Designing a minibinder against a DUF4440 protein

The surface this binder covers, on a DUF4440 domain-containing protein from Massilia, has two main parts. One is an exposed strand edge lined with phenylalanines, where a partner can pair backbone to backbone. The other is a neighboring stretch of strands, helices and loops that mixes aromatic, aliphatic and charged side chains.

The target sequence, which may be one domain of the full protein: MRLALLYAEDASVLLPTGQTLRGRDAIAAYYSKLPAVKERDRRRIGPRKFFFFPPVVHATATASGRHGEKHSFLDILVQQSDGSFLFSFSSWTLR

The starting binder, 88 residues long: MRLLFVELLSKEPVREKLKEEDYEVLGEAIVKFRDGKEADISLLREKATGKPFLKARRKGSKKYGLKELTKEEFEEQESLFFPPELVR

Predicted starting complex, target first:
């Protein structure tokens, strides 16, 4: 549940399959089924870019798989009334 | 989540030298601001202690900010530096 707490209650995640997960419970359930990601596997991620335009911040990244496959990531964070940020939307696509 | 790189960049930086061989770079990012300015941020681990740090420097500056992270802060910064789909 910890990772899902970084998402707003009404957040959405768009999976590479085209399926959209809506709400923390669906997001938590999905992430609980994924295998852990080893720290060394994070090395294939290109530079993260933040566009800090509050109250909305978006972040992009790309990653290359071992066989040349390309992944694109988009995350949108929205500032809450207490000034903190939560993810409102995440997507992971294959190119 | 608190965006700690914003807090770190808002302080006057005083550090000018870092022994880079003492730290492992865990992640790097670029921050773009509305006015077109940029900053470089890094998630680091001090090799001797295993302690995590956040480093932030405005582009073009010789000075930088550095902050030791608590375990909770580090876990949140991982979710910012790496797409959350990859932290699990």

The binder lays its first strand along target residues Arg48 to Phe52. Its N-terminus sits by the target's Phe85 and Phe87, and its C-terminal tail runs past the target's Ile45, Phe73 and Trp92. Every structure and binding effect described here is inferred by computation, and none is observed in an experiment. A script picks the changes, and each variant is built on the running best and compared with it.

1. Leu3→Glu/Glu85→Ala alters both ends of the binder. Leu3, in the N-terminal loop, touches the target's Phe52 and Phe85, while Glu85, in the tail, lies against target Tyr31, Phe73 and Trp92, close to the like charge of Asp75. The variant ranks about the same, so the starting design remains the running best. Glu3 still reaches both phenylalanines, and Ala85 keeps only Trp92. Relief from charge repulsion may be offset by lost packing and a new charge among aromatic rings, though the paired changes cannot be separated.

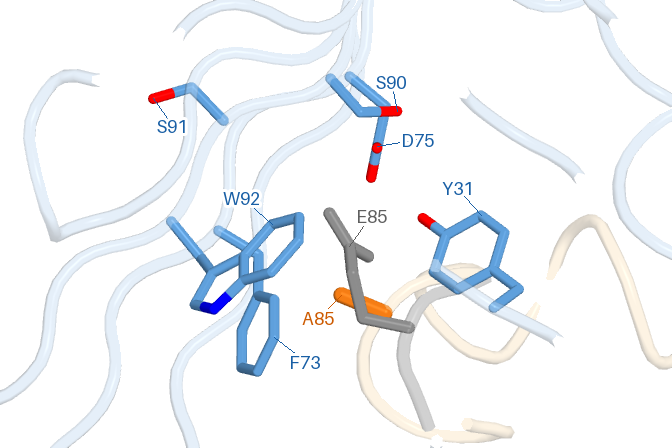
Glu85→Ala near target Tyr31, Phe73, Asp75 and Trp92, with the old side chain in gray, the new one in orange and target residues in blue. In every panel, a dashed line is a polar contact in that particular model; the text counts only contacts that most of the models share.

2. Glu85→Phe comes alone, replacing the same tail glutamate that sits among the target's aromatic residues and near its Asp75. Predicted affinity rises, and this becomes the running best. The new ring keeps target Tyr31, Phe73 and Trp92 and adds Leu15 and Tyr30, while binder Val87 gains contact with target Ala63, His71 and Phe73. A neutral, hydrophobic residue probably suits these surroundings better than an acid, although this result cannot say whether the ring or the loss of charge matters more.

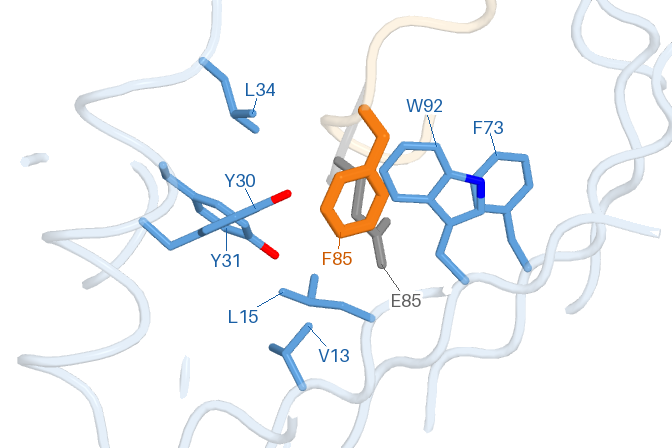
Glu85→Phe with target Leu15, Tyr30, Tyr31, Phe73 and Trp92.

3. In Ile30→Val/Phe82→Pro, the first change falls on the binder's pairing strand, where Ile30 makes backbone hydrogen bonds with target Arg48 and Phe50. The second falls in the tail, where Phe82 rests on target Arg42 and Ile45. The modelled interface deteriorates, and both changes are dropped. Val30 preserves the backbone bonds, but Pro82 loses Arg42, and the adjacent binder Pro83 slips away from target Ile45 and Arg48. That makes the tail the likelier source of trouble, perhaps because proline is both shorter and more restrictive.

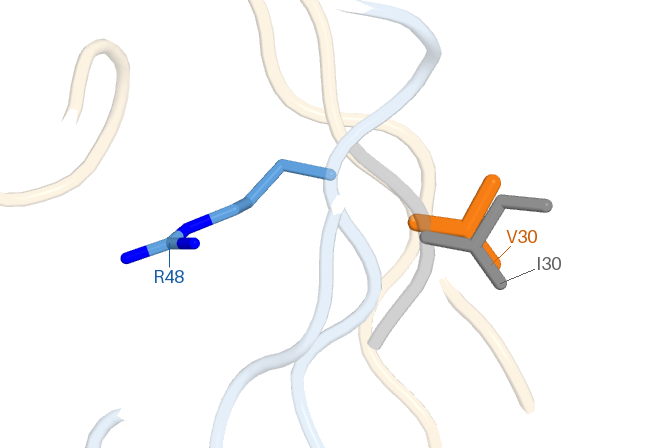
Ile30→Val beside target Arg48.

4. Val6→Trp enlarges a residue in the binder's first helix that touches the target's Phe52. The ranking hardly moves, and valine stays. Tryptophan meets the same Phe52 and finds no other partner, so the extra bulk appears to have little to offer here.

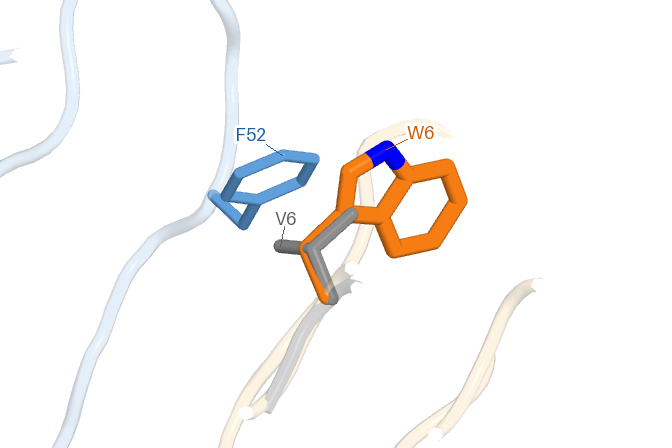
Val6→Trp beside target Phe52.

5. Phe85→Trp/Arg88→Asn changes two tail residues. In the running best, binder Phe85 contacts target Leu15, Tyr30, Tyr31, Phe73 and Trp92, and Arg88 forms a backbone hydrogen bond with target Arg66. Predicted affinity holds level, and neither change is kept. Trp85 retains Phe73 and Trp92 but shifts toward the target's Ile45, Ala63 and His71, hydrogen bonding to the histidine. Asn88 only grazes the target, and binder Val87 loses its contacts, so the tail seems to exchange one arrangement for a comparable one.

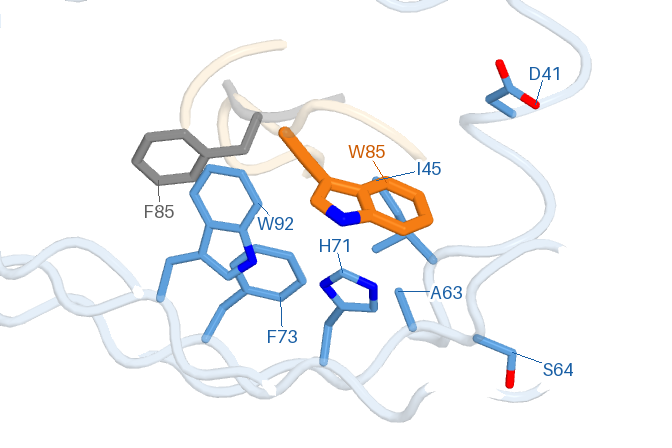
Phe85→Trp with target Ile45, Ala63, Ser64, His71, Phe73 and Trp92.

6. Pro83→Gly/Phe85→Ala trims two tail side chains: Pro83 lies against target Ile45, Arg48 and Phe73, and Phe85 sits in the aromatic cluster around target Trp92. The variant ranks alongside the running best, which is retained. Gly83 makes little contact and Ala85 reaches only Trp92, but binder Ser79 and Pro84 pick up the target's Phe87, and Pro84 also meets its Tyr7. The tail can apparently compensate by settling differently, which suggests that a ring at position 85 is dispensable.

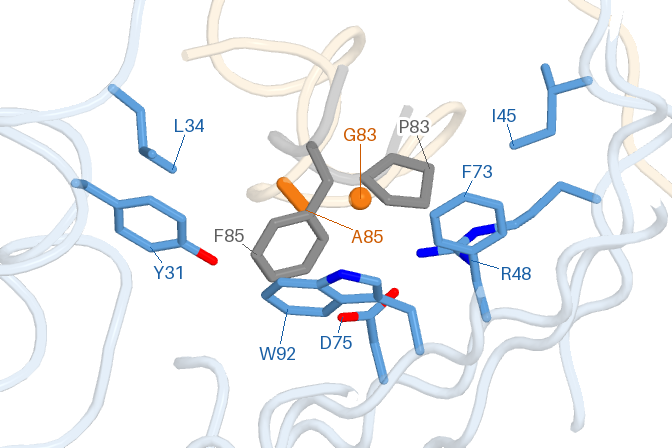
Pro83→Gly/Phe85→Ala near target Tyr31, Ile45, Arg48, Phe73 and Trp92.

7. Next comes Leu3→Tyr/Arg34→Leu. Binder Leu3 touches target Phe52 and Phe85, while Arg34, just beyond the pairing strand, leans on target Phe53 and hydrogen bonds to the backbone of Phe53 and Pro54. No clear change in binding is predicted, and the running best stands. Tyr3 extends its reach to target Phe50 and Val57, whereas Leu34 keeps the Phe53 contact without the hydrogen bonds. Binder Phe5 and Leu80 both lose target Phe50, which may cancel what the tyrosine adds.

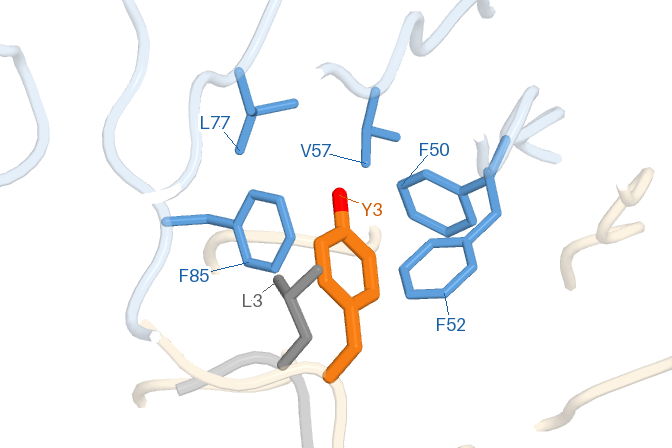
Leu3→Tyr with target Phe50, Phe52, Val57, Leu77 and Phe85.

8. Leu3→Phe/Lys32→Tyr again replaces the binder leucine next to target Phe52 and Phe85. Lys32, on the pairing strand, makes backbone bonds with target Phe50 and Phe52 and lies against Phe51. This pair is predicted to strengthen binding, and both changes are carried forward. Phe3 contacts target Phe50, Phe52, Val57, Leu77 and Phe85, and binder Arg2 now engages target Asp82 and Ser84. Tyr32 keeps the backbone bonds and lies along both Lys49 and Phe51 of the target. Fuller hydrophobic packing at position 3 and a neutral ring beside a target lysine are both plausible contributors, but neither is isolated.

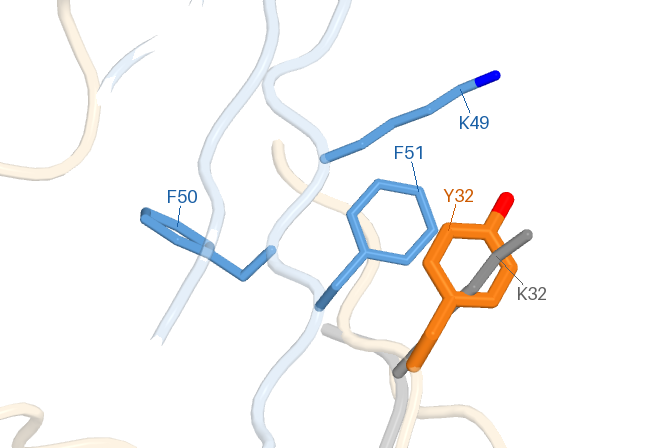
Lys32→Tyr with target Lys49, Phe50 and Phe51.

9. Phe85→Gly/Leu86→Met returns to the binder's tail. Phe85 currently has a broad footprint that includes target Val13, Tyr30, Tyr31, Phe73 and Trp92, and Leu86 touches target Ile45 and Phe73. The modelled interface improves, giving a new running best. Gly85 is scarcely in contact, but Met86 keeps the leucine's partners and adds target Val37, Asp41 and Arg42. Binder Val87 and Arg88 also gain target His71 and Pro35, respectively. One reading is that glycine frees the tail so that the long, flexible methionine can settle in, although the credit belongs to the pair.

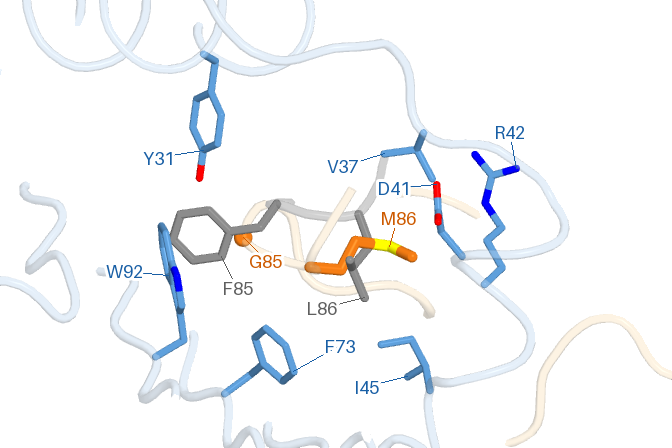
Phe85→Gly/Leu86→Met with target Tyr31, Val37, Asp41, Arg42, Ile45, Phe73 and Trp92.

10. Phe82→Asp/Met86→Ile changes two tail residues that share the target's Arg42 and Ile45, with Met86 also reaching its Val37, Asp41 and Phe73. Predicted affinity falls, so the running best is unchanged. Asp82 makes only glancing contact and forms no salt bridge with the nearby target arginines. Ile86 keeps just Ile45 and Phe73. Both replacements are shorter and both lose Arg42, so reduced coverage of this patch is a likely cause.

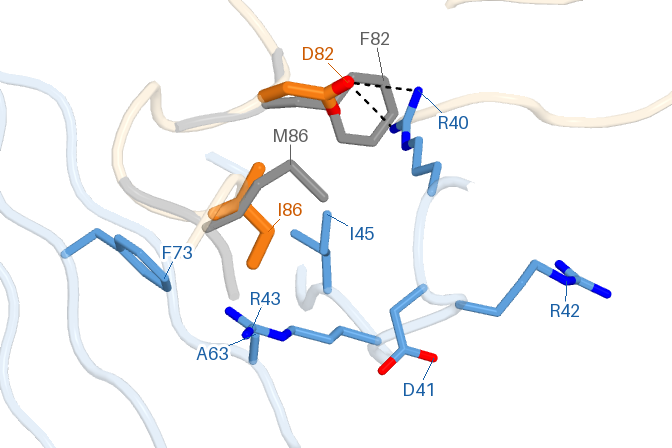
Phe82→Asp/Met86→Ile near target Asp41, Arg42, Ile45 and Phe73.

11. Phe3→Val/Met86→Arg involves both ends of the binder. Phe3 sits among target Phe50, Phe52, Val57, Leu77 and Phe85, and Met86 spans the patch from target Val37 to Phe73. The variant ranks far lower and is set aside. Val3 holds only Phe52 and Phe85. Arg86 moves toward the target's Trp92 and forms a salt bridge with Asp75, but it leaves Val37, Arg42 and Ile45 and approaches the like charge of Arg48. The salt bridge seems a poor exchange for hydrophobic packing lost at two sites.

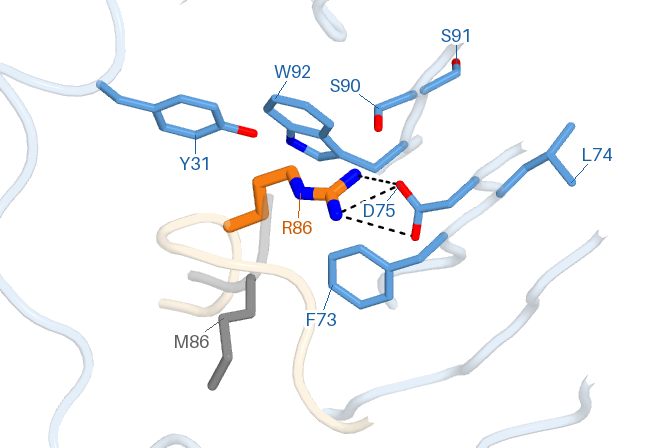
Met86→Arg near target Phe73, Asp75 and Trp92.

12. With Met1→Trp/Glu28→Val, the changes fall at the N-terminus and on the pairing strand. Binder Met1 touches target Leu6 and Phe87 and makes a backbone bond with target Phe85, while Glu28 makes one with target Arg48. Predicted affinity falls sharply, and neither change survives. Both residues keep their contacts, with Trp1 adding target Leu77 and Val28 adding target Pro47, so the local contacts do not explain the drop. Elsewhere, binder Arg2 loses target Ser84 and Val31 loses target Phe52, possibly reflecting a small shift in fit.

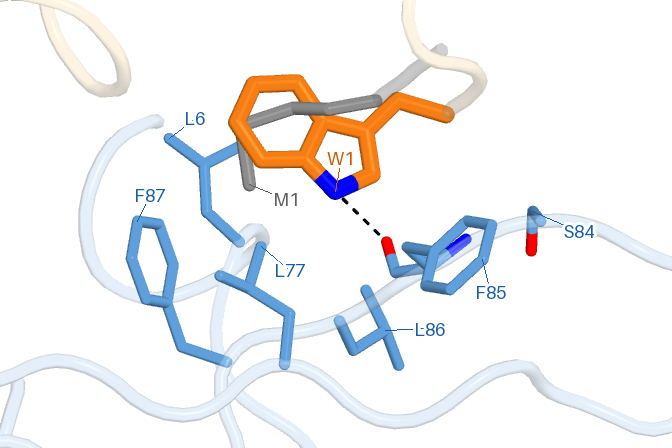
Met1→Trp with target Leu6, Leu77, Phe85 and Phe87.

13. Phe3→Met/Val6→Leu alters two binder residues that meet the target's Phe52, with Phe3 also touching its Phe50, Val57, Leu77 and Phe85. The combination is predicted to weaken binding and is discarded. Leu6 makes the same contact as valine, but Met3 gives up Phe50 and Leu77, and binder Arg2 loses its hold on the target. Since position 6 tolerated tryptophan earlier, the missing ring at position 3 is the more probable cause.

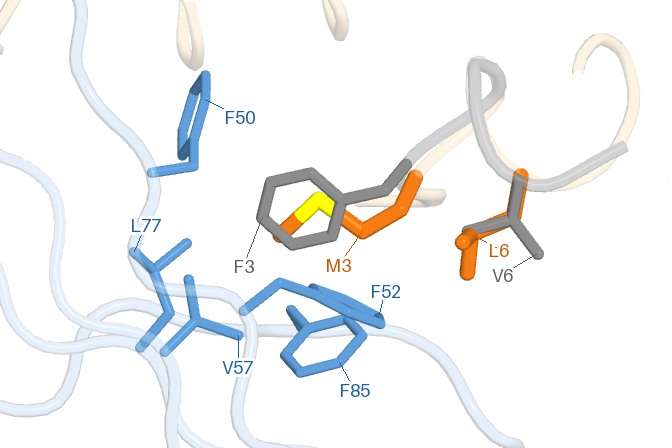
Phe3→Met/Val6→Leu with target Phe50, Phe52, Val57, Leu77 and Phe85.

14. Met1→Val/Phe33→Ile replaces the binder methionine that touches target Leu6 and Phe87, together with a pairing-strand phenylalanine that rests on target Phe52. The modelled interface deteriorates markedly, and the running best stays. Val1 keeps the backbone bond and touches the target's Phe85, but no longer reaches Leu6 or Phe87. Ile33 only brushes target Phe52 and Phe53. Either loss of packing could account for the result.

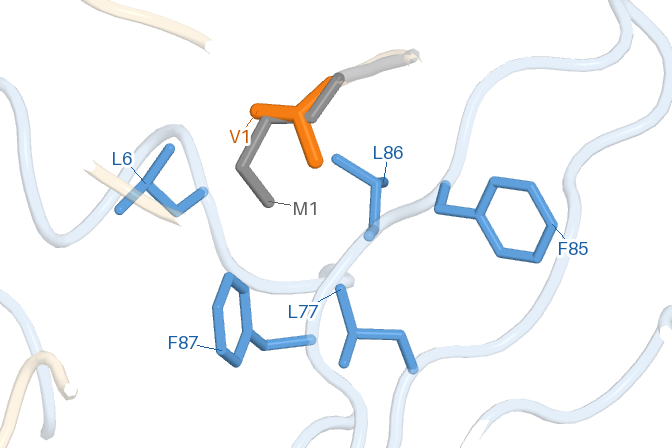
Met1→Val near target Leu6, Phe85 and Phe87.

15. Met1→Ile/Arg34→Ile puts isoleucine at two binder positions. Met1 lies against target Leu6 and Phe87, and Arg34 contacts target Phe53 and hydrogen bonds to the backbone there and at Pro54. This variant ranks much lower and is not adopted. Ile1 retains the methionine's partners, Ile34 touches Phe53 without the hydrogen bonds, and binder Arg2 again loses target Asp82 and Ser84. Leu34 lacked the same bonds in variant 7 with no net penalty, so suspicion falls on position 1, though the contacts leave the size of the drop unexplained.

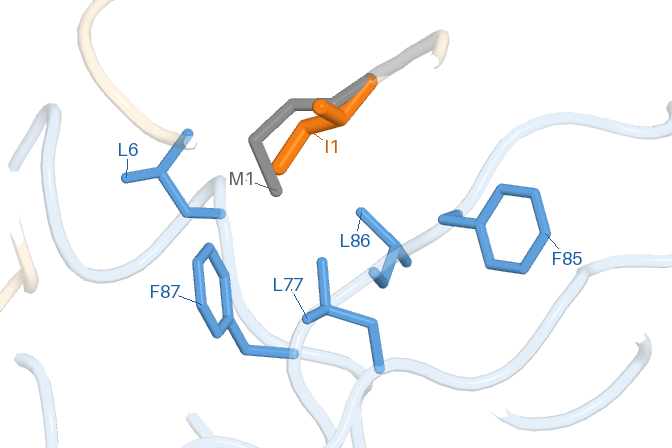
Met1→Ile with target Leu6, Phe85 and Phe87.

16. Arg34→Ala, made alone, removes the binder arginine that leans on target Phe53 and bonds to the backbone of Phe53 and Pro54. Predicted affinity is essentially unchanged, and arginine stays. Ala34 still touches Phe53 but makes neither hydrogen bond. Those bonds therefore appear to contribute little, which adds to the case that Met1 matters in the previous variant.

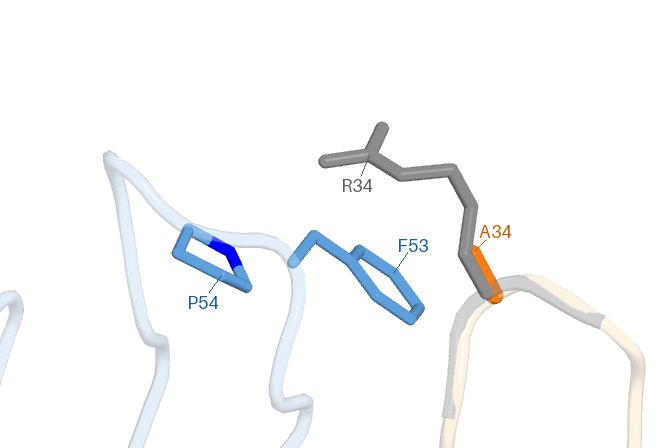
Arg34→Ala beside target Phe53 and Pro54.

The overall best is variant 9, which differs from the start by Leu3→Phe/Lys32→Tyr/Glu85→Gly/Leu86→Met. It ranks far higher than the starting design, and its interface is predicted with confidence.

The final sequence: MRFLFVELLSKEPVREKLKEEDYEVLGEAIVYFRDGKEADISLLREKATGKPFLKARRKGSKKYGLKELTKEEFEEQESLFFPPGMVR

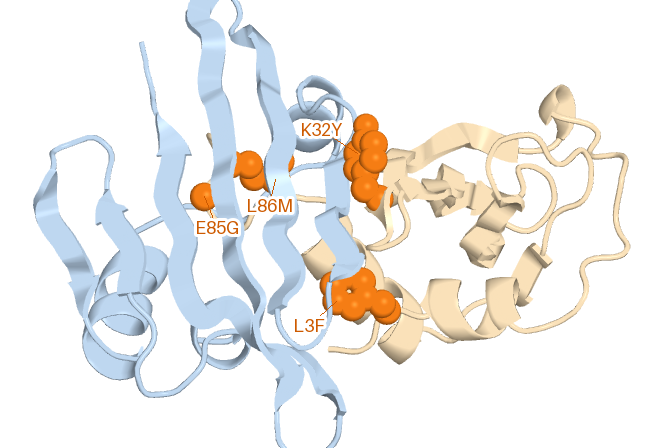
The whole final complex, with the target in pale blue, the binder in pale orange and side chains that differ from the start as orange spheres.

Against this target, the predictions favor backbone pairing along its Arg48 to Phe52 edge, with hydrophobic anchors around it. On the binder's strand, that means Tyr32 beside target Lys49 and Phe51, and Phe33 against target Phe52. At the N-terminus, they favor Phe3 in the cluster around target Phe50, Phe52 and Phe85, and Met1 against target Leu6 and Phe87. Every variant that replaces Met1 ranks far lower, although each carries a second change.

In the tail, the predictions favor large hydrophobic residues over target Arg42 and Ile45, namely Phe82 and a long, flexible Met86, preceded by an uncharged position 85 that can be as small as glycine. Binder positions 6 and 34 look more forgiving. The things to avoid are an acid near target Asp75, shorter side chains at the anchors, and giving up hydrophobic contact for a salt bridge. Most of these preferences come from paired changes, so they are firmer as combinations than as rules for single residues.